# Side-chain swaps at the interface of an antibody Fv and an OsmC family peroxiredoxin

The target is an OsmC family peroxiredoxin from Demequina: MITSKATTRWQGGLSDGKGLTSLGSGTAEVPVDWRQRSTGEGTSSTPEELLAAAHSACFAMALSNALEQNGTPPLEMRTDARVQFVPGEGITWSMLTVHAHVPGLDPIEFGRIAEDAKDNCPMSKALGAIDVSLESATLQQ

The starting binder is an antibody Fv: VH: QVQLVQSGAEVKKPGASVKVSCKAFGYTFTNDLSHWVRQAPGQGLEWVGWIDPNSGETNYAQKFQGRVTMTRDTSISTAYMELSRLRSDDTAVYYCARGNVFDARRQIWGQGTMVTVSS VL: DIQMTQSPSSVSASVGDRVTIACRASESIRKYLNWYQQRPGKAPQLLIYAASKLKSGVPSRFSGSGSGTDFTLTINSLQPEDFATYYCQQNYSSTLTFGGGTKLEIK

Predicted complex (target, then binder):
């Protein structure tokens, strides 16, 4: 059993306040604020961006494992996640993409394996209350 | 806004070749496969093959192996299907379609190109 | 290749009826099945993907079910615009195949 920790230090009210989110590993600290979350303006991060980072990382690990089990390990892959926040409604969807170099695999097979990995990814399972989709899965030549 | 526009109708004699074009608008052409599907008058849908515009890799239905060639020109976002040694049972509407295995929500079809093969 | 068998080949029904169309694959395709609607003179349009997921904008009277080899498209409370031909199609294999189609006609 593994437990991962993060801490957010927040000052002020919602609209004018600001926060700093620290990963328990010490590998990153990211500023967060409501202006960025609600409007997209500024240079800080958001809970949704942190969720997108977690989802893309989880998907990359799940897909790498699935490709290994298929006998076609990846040489390289890049995953992206986009997470939508609608004030008043919440987090509504997370949308994944992947581009990978996988010798010996055609794009139909890759797309199927990637779709399965999206469903089996622990973060996708945790996000069961929202729409989770795979927008694109493409092979590098 | 997002659409596939195909070349116009063709009338051919048996033994000739035809090349149908499919130009993509409003999306990144290289991110999705281009499929070709045909439909003879009064008949069902028949998959001809796909091309991956990013790599140029193709896969054809067995009955078209040796007669079909799919190509693309990424600089103008256009896919092509060429069918050679035409015969009368190749008379059909030929559709191109954008698709991928997992997210059919982005799937779109061209308007179709009628190819008539008659002696 | 994976053969897709649709039944029935045609069905007559009235507005308001419930219609069920079956599709059987020659081997397991898991959930990788699409349903299409085609009106005369038009390109096919996707209704359902991954066996049961509705494409955006498709009315909720359409539903899909099944996994493995046996699949069903159900249309509840038919509307005049639903009289068309319906196709299933597997995208599990790198060589895609369609069912033979089911023509839905007004009674």
């Amino acid at each position: 059993m593994i437990t991962s920790k993060a801490t957010t230090r927040w000052q002020g009210g919602l609209s004018d306040g600001k926060g700093l989110t620290s990963l328990g590993s010490g590998t990153a600290e990211v500023p967060v604020d409501w202006r960025q979350r609600s409007t997209g303006e500024g240079t800080s991060s958001t809970p949704e961006e942190l969720l997108a980072a977690a989802h893309s990382a989880c998907f990359a690990m799940a897909l790498s494992n699935a490709l290994e089990q298929n006998g076609t390990p990846p040489l390289e892959m890049r995953t992206d996640a986009r997470v939508q926040f609608v004030p008043g409604e919440g987090i509504t969807w997370s949308m994944l993409t992947v581009h990978a170099h996988v010798p010996g695999l055609d794009p139909i097979e890759f797309g199927r394996i990637a779709e399965d990995a999206k469903d089996n990814c622990p973060m996708s399972k945790a996000l069961g209350a929202i729409d989770v989709s795979l927008e694109s899965a493409t092979l590098q030549q | 806004q997002v659409q596939l526009v195909q070349s116009g109708a063709e009338v051919k004699k048996p033994g000739a070749s035809v090349k149908v074009s499919c130009k993509a608008f409003g999306y990144t052409f290289t991110n999705d496969l281009s499929h070709w599907v045909r439909q003879a008058p009064g008949q069902g849908l028949e998959w001809v093959g796909w091309i991956d515009p990013n790599s140029g890799e193709t896969n054809y239905a067995q009955k078209f192996q040796g007669r079909v060639t799919m190509t693309r020109d990424t600089s103008i976002s256009t896919a092509y299907m060429e069918l050679s040694r035409l015969r009368s049972d190749d008379t059909a509407v030929y559709y191109c379609a954008r698709g991928n295995v997992f997210d059919a929500r982005r799937q779109i079809w061209g308007q179709g190109t009628m190819v008539t093969v008659s002696s | 290749d994976i053969q897709m068998t649709q039944s029935p080949s045609s069905v007559s029904a009235s507005v308001g009826d419930r219609v069920t169309i079956a599709c059987r694959a020659s081997e397991s395709i898991r959930k990788y099945l699409n349903w299409y609607q085609q009106r005369p003179g038009k390109a096919p349009q996707l209704l359902i993907y991954a066996a049961s997921k509705l494409k955006s904008g498709v009315p909720s009277r359409f539903s899909g079910s099944g996994s493995g080899t046996d699949f069903t498209l159900t249309i509840n409370s038919l509307q005049p615009e639903d009289f068309a031909t319906y196709y299933c199609q597997q995208n599990y294999s790198s060589t895609l195949t369609f069912g033979g189609g089911t023509k839905l006609e007004i009674k």

The site on the target comprises D106, the helix from P107 to D119, and a largely extended stretch from D131 to Q141. Numbering is sequential along each chain, without an antibody numbering scheme. Every verdict on binding, like every structure, comes from computation rather than measurement. Each mutant is made from and compared with the best design so far, called the reference.

## The edges of the site

The first mutant combines light-chain Y32V and K53R. Y32 lies against target R112 and E115 and hydrogen-bonds to D116 and the R112 backbone, while K53 sits near the like-charged target K118. I'd call the pair a predicted loser for binding. No reliable pose emerges, but valine is probably too short to replace the tyrosine, and arginine keeps the positive charge.

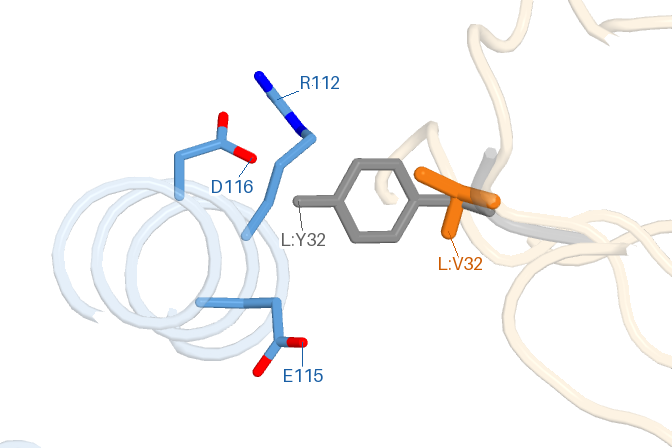
Light-chain Y32V, laid onto the earlier pose, with the old side chain gray, the new one orange and target R112, E115 and D116 blue. Here and below, any dashes link polar atoms that lie close in one sampled model; the discussion ignores those that don't recur across predictions.

Heavy-chain R105G replaces an arginine salt-bridged to target D131, and light-chain S94T alters a serine that hydrogen-bonds to target D106 and touches I108. The binder bearing both is predicted to engage less tightly than the reference. Its placement is uncertain; either the missing bridge or crowding by threonine could be responsible.

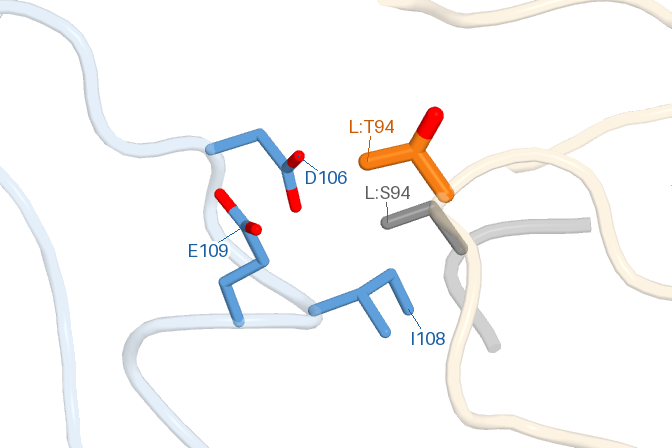
Light-chain S94T beside target D106, I108 and E109.

Heavy-chain D103N changes a residue resting on target L134 and E135, and light-chain T95P one with no steady target contact. In a word, the prediction is better, and both swaps enter the reference. The asparagine only grazes L134 and E135, and the proline makes no lasting contact. Removing a negative charge beside E135 may help, as may stiffening the light-chain loop.

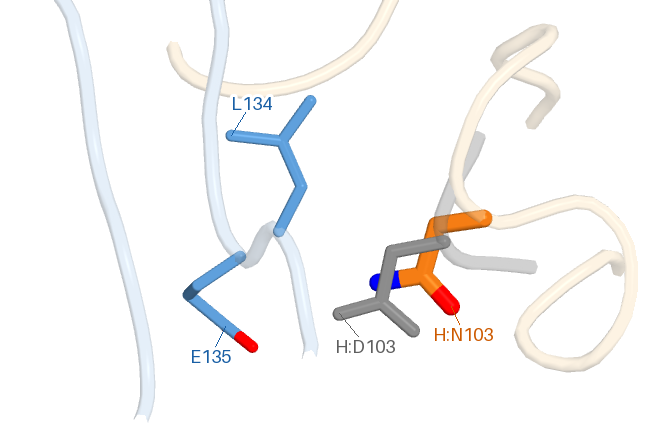
Heavy-chain D103N beside target L134 and E135.

## The helix face and its surroundings

Light-chain Y32F and Y92P alter tyrosines that both lie against target R112. Y32 also hydrogen-bonds to target D116 and the R112 backbone, while Y92 bonds to R112 through its own backbone. What these swaps produce is far weaker predicted binding. The complex cannot be modelled confidently, but phenylalanine lacks the hydroxyl and proline may distort the bonding backbone.

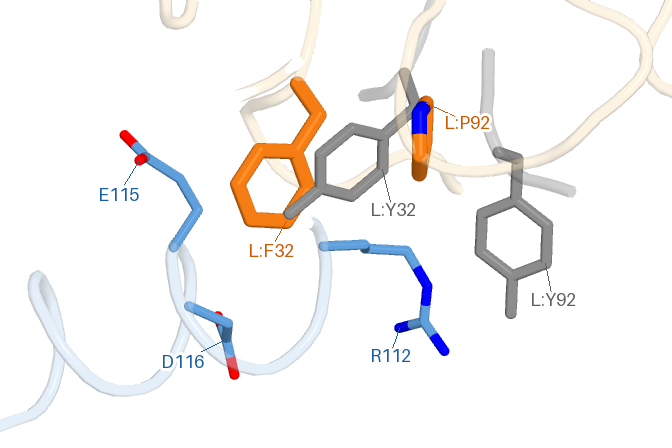
Light-chain Y32F and Y92P with target R112, E115 and D116.

Heavy-chain N31Q, at a residue brushing target S136 and T138, accompanies light-chain Y92E, at the ring against target R112. Predicted engagement wanes sharply. No dependable pose results, though glutamate's charge seems a poor substitute for aromatic packing along the arginine.

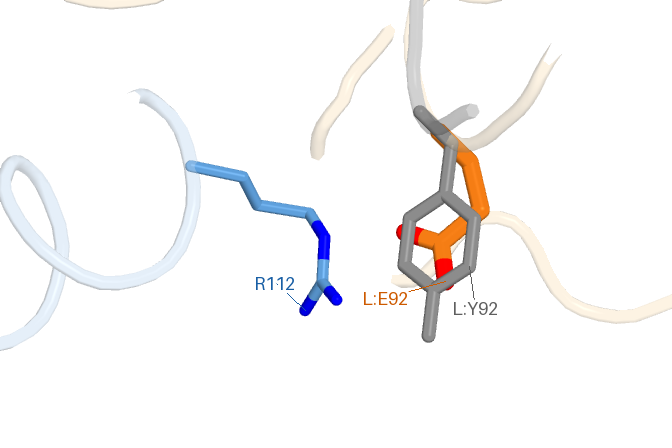
Light-chain Y92E beside target R112.

Heavy-chain L33M changes a leucine nestled against target P107 and I108, and heavy-chain R106N replaces the salt-bridge partner of target E135. Adding them should, by prediction, make binding weaker. The new contacts are unresolved; a looser hydrophobic fit and the lost charge pair are both plausible causes.

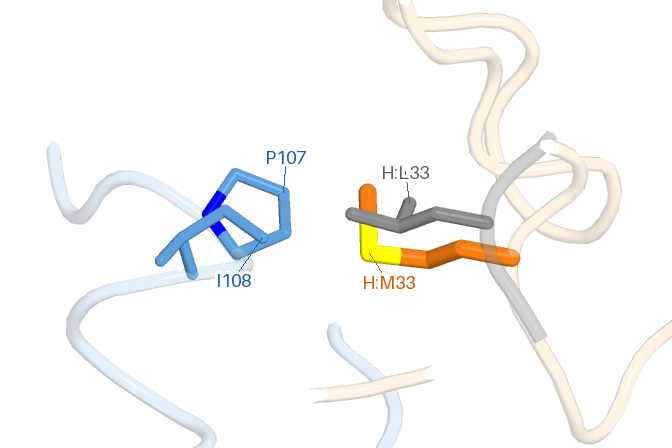
Heavy-chain L33M beside target P107 and I108.

Heavy-chain E57D shortens a residue that skims target P107 and Q141, while light-chain Y32F again alters the tyrosine bonded to target R112 and D116. I'd call this mutant a loser for computed binding. It finds no convincing pose, and since E57 contributes little contact, the missing hydroxyl is the likelier cause.

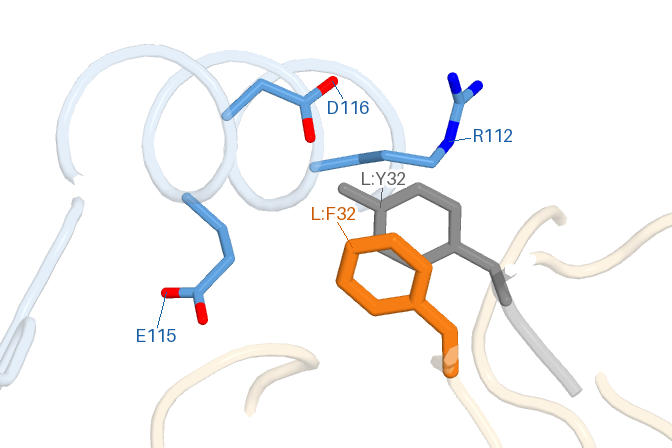
Light-chain Y32F with target R112, E115 and D116.

Heavy-chain N59H and N103V change asparagines in glancing contact with the target, the former at D106 and the latter at L134 and E135. This binder is predicted to engage far less tightly than the reference. It has no trustworthy pose, and such faint original contacts do not explain so large a loss.

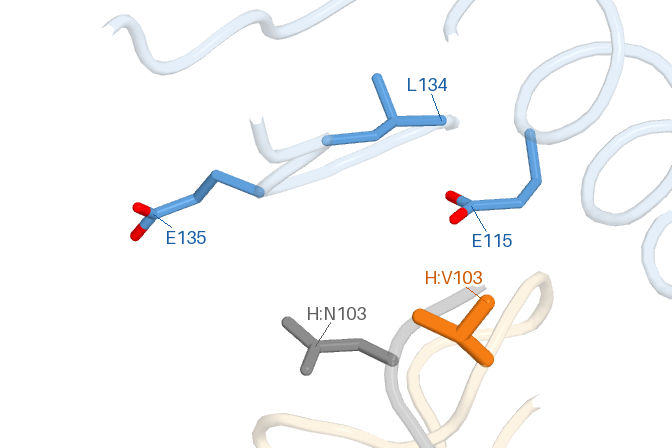
Heavy-chain N103V near target E115, L134 and E135.

Light-chain Y32G and Y92R replace the tyrosines flanking target R112. Summed up briefly, predicted binding is far worse. The geometry is undetermined, but glycine presumably leaves a gap, and the new arginine may repel R112.

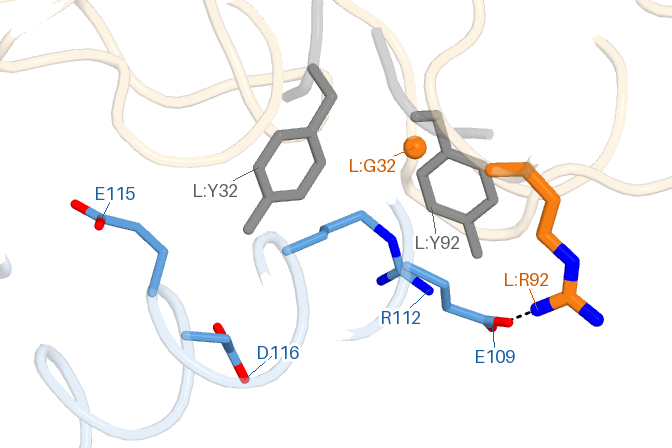
Light-chain Y92R and Y32G with target E109, R112, E115 and D116.

## The acidic start of the helix

Light-chain R30S replaces an arginine that pairs with target D116 but lies close to target R112; light-chain S93T enlarges a serine grazing target I108. What they produce is tighter predicted binding, and both are carried forward. S30 has no steady contact, while T93 hydrogen-bonds to target D106 and E109 and rests against E109. Light-chain S94 also gains a backbone hydrogen bond to D106. The gain may reflect this polar network, relief of repulsion, or both.

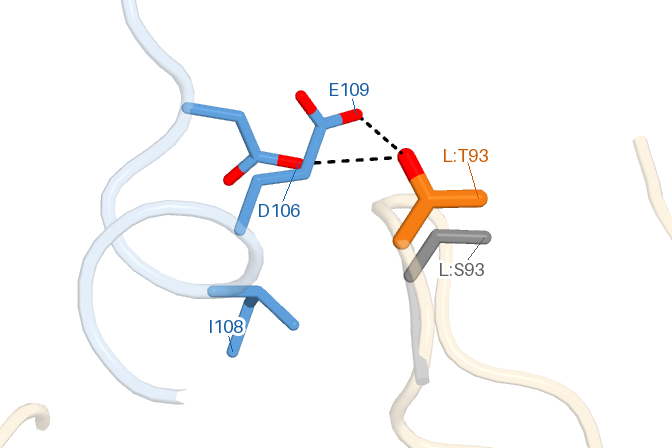
Light-chain S93T beside target D106, I108 and E109.

Light-chain Y92D and T93N change the tyrosine on target R112 and the threonine bonded to target D106 and E109. Modelled engagement falls steeply. No pose is secure, but aspartate removes the ring and brings negative charge near an acidic patch, while asparagine may not reproduce threonine's bonds.

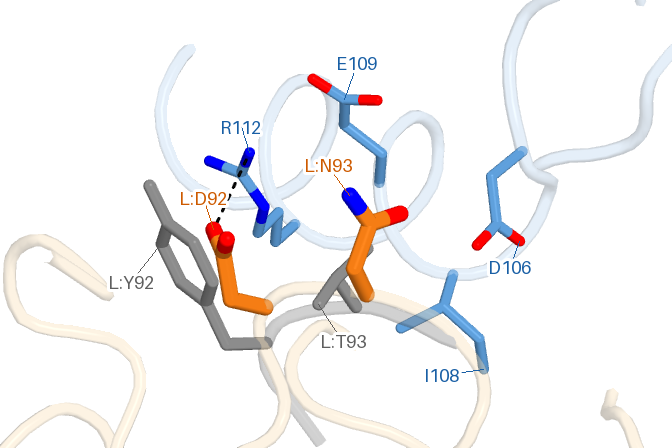
Light-chain Y92D and T93N with target D106, I108, E109 and R112.

## Between helix and strand

Heavy-chain N31I changes a residue now resting on target S136, and heavy-chain F102V shrinks one spanning target G111, E115, L134, S136 and A137. Adding them is expected to make binding tighter, and this mutant becomes the reference. I31 still meets S136, V102 keeps all those contacts except E115, and light-chain K53 again approaches target K118. Compact, branched hydrophobic groups may suit this surface, although the contacts do not clearly explain the gain.

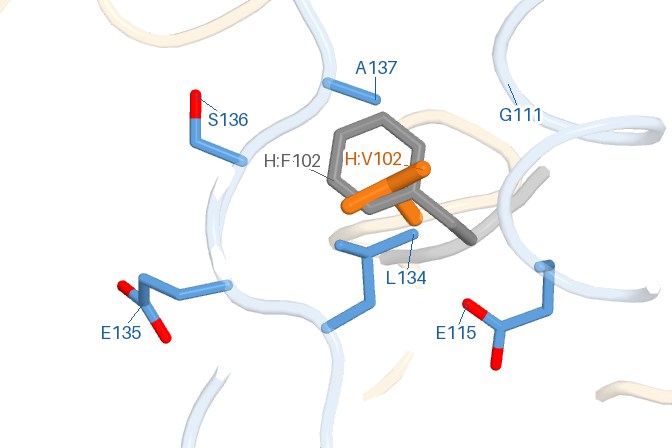
Heavy-chain F102V with target G111, E115, L134, E135, S136 and A137.

Heavy-chain P53L alters a proline without steady target contact, and heavy-chain N100H an asparagine just reaching target I108. I'd call the combination a predicted loser. L53 makes no lasting contact, and H100 brushes target P107, G111 and A137. Heavy-chain I31 gains target T138, but heavy-chain W50 loses its packing against I108, and heavy-chain V101 against R112, suggesting that the loops shift unfavorably.

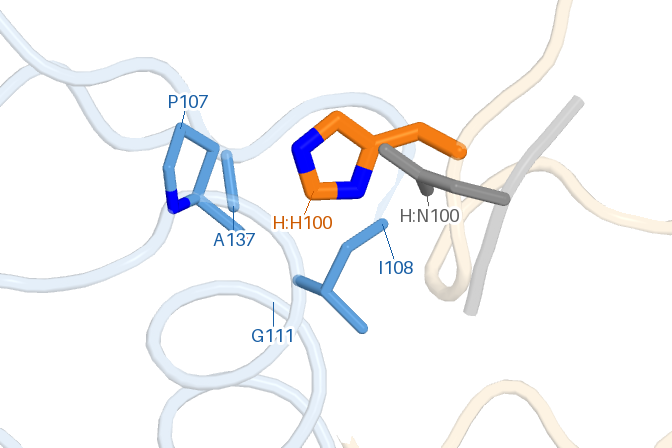
Heavy-chain N100H near target P107, I108, G111 and A137.

## Polar contacts across the site

Heavy-chain R105G, at an arginine now only skimming target D131 and S133, is paired with light-chain S94W, at a serine bonded to target D106 through side chain and backbone. The resulting binder is predicted to hold far less tightly than the reference. It cannot be placed reliably; tryptophan is probably too bulky for this polar spot, and glycine may loosen the heavy-chain loop.

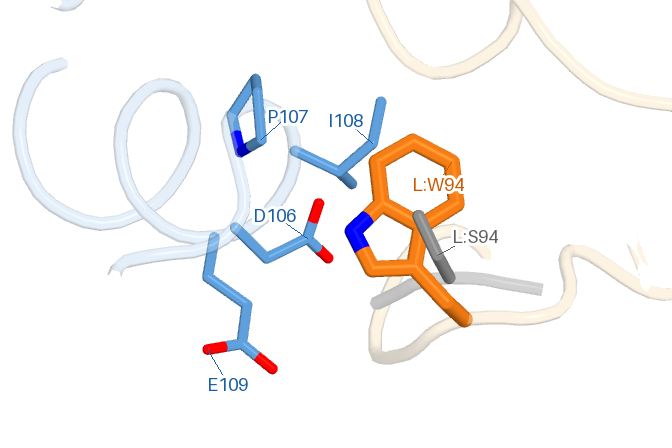
Light-chain S94W, laid onto the earlier pose, with target D106, P107, I108 and E109.

Heavy-chain R106P replaces the arginine bridging to target E135, and light-chain Y32F the tyrosine that packs against and bonds to target R112 and D116. In short, the prediction is much worse. No credible pose is available, but proline removes the charge and may bend the loop, compounding the hydroxyl's absence.

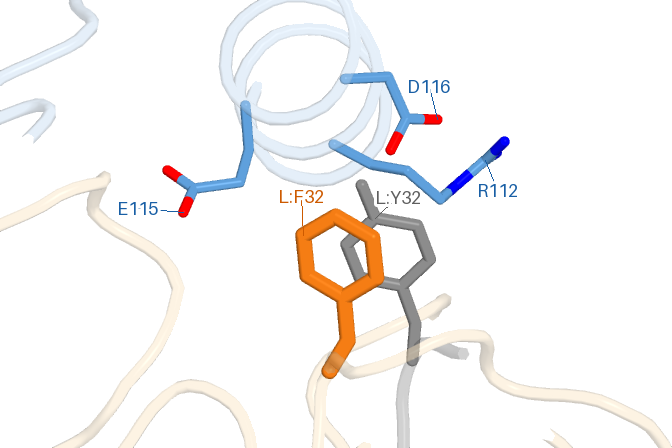
Light-chain Y32F beside target R112, E115 and D116.

Heavy-chain I31N reverts the isoleucine on target S136, alongside light-chain Y32F at the tyrosine bonded to target R112 and D116. Computed engagement wanes. N31 only grazes target S136 and T138, while F32 lies against target R112, E115 and D116 without hydrogen bonds. Ring packing alone appears insufficient, though the reversion may share the blame.

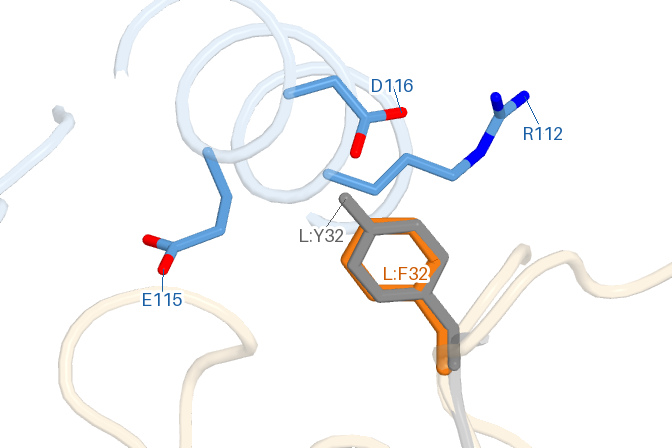
Light-chain Y32F among target R112, E115 and D116.

Heavy-chain N103P changes an asparagine now hydrogen-bonded to the backbone of target E135, again with light-chain Y32F opposite target R112 and D116. Adding these swaps is expected to weaken binding. P103 rests on E135 and F32 on R112 and D116, but their hydrogen bonds are gone, and heavy-chain I31 loses its packing against target S136. Nonpolar contact seemingly does not repay the lost bonds.

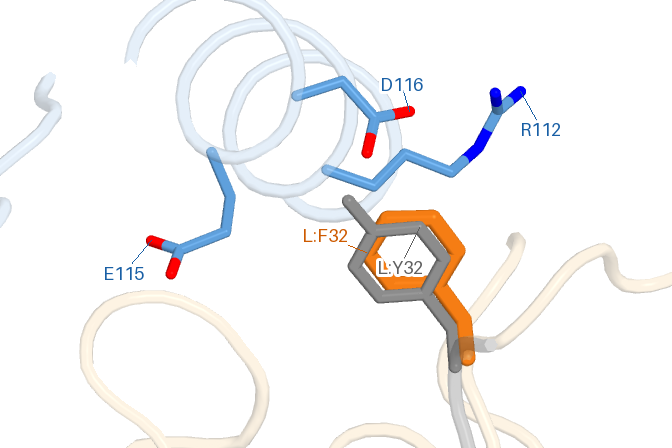
Light-chain Y32F facing target R112, E115 and D116.

## The interface as a whole

The best design carries heavy-chain N31I, F102V and D103N with light-chain R30S, S93T and T95P: VH: QVQLVQSGAEVKKPGASVKVSCKAFGYTFTIDLSHWVRQAPGQGLEWVGWIDPNSGETNYAQKFQGRVTMTRDTSISTAYMELSRLRSDDTAVYYCARGNVVNARRQIWGQGTMVTVSS VL: DIQMTQSPSSVSASVGDRVTIACRASESISKYLNWYQQRPGKAPQLLIYAASKLKSGVPSRFSGSGSGTDFTLTINSLQPEDFATYYCQQNYTSPLTFGGGTKLEIK

Its predicted binding is far better than the starting design's, and its interface is modelled with moderate confidence.

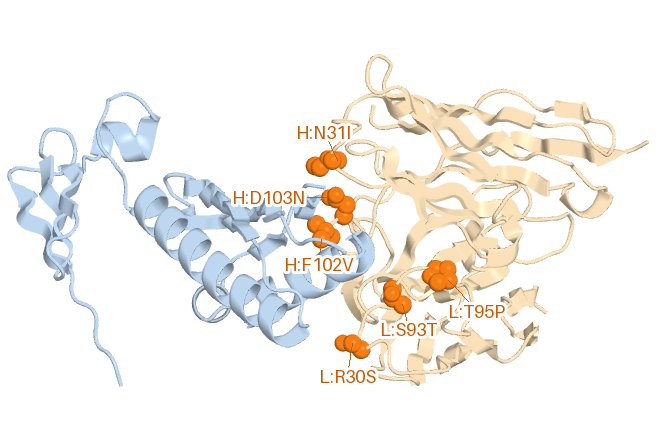
The final complex, with the target pale blue, the binder pale orange and side chains that differ from the start as orange spheres.

Because the swaps come in pairs, individual roles remain inferences. Along the helix, the predictions favor tyrosines at light-chain 32 and 92 around target R112, the former offering its hydroxyl to D116. They also favor small hydroxyl residues, light-chain T93 and S94, against target E109 and D106. Heavy-chain L33 and W50 and light-chain L96 cover the hydrophobic patch at target P107 and I108, while light-chain K31 pairs with target D119.

Along the strand, the favored heavy-chain residues are branched hydrophobic I31 and V102, a neutral N103 that bonds to the target backbone, and a positive R106 opposite target E135. The predictions argue against removing the light-chain Y32 hydroxyl, putting charge or proline at light-chain 92, enlarging light-chain S94, or introducing glycine at heavy-chain 105 or proline at heavy-chain 103 or 106.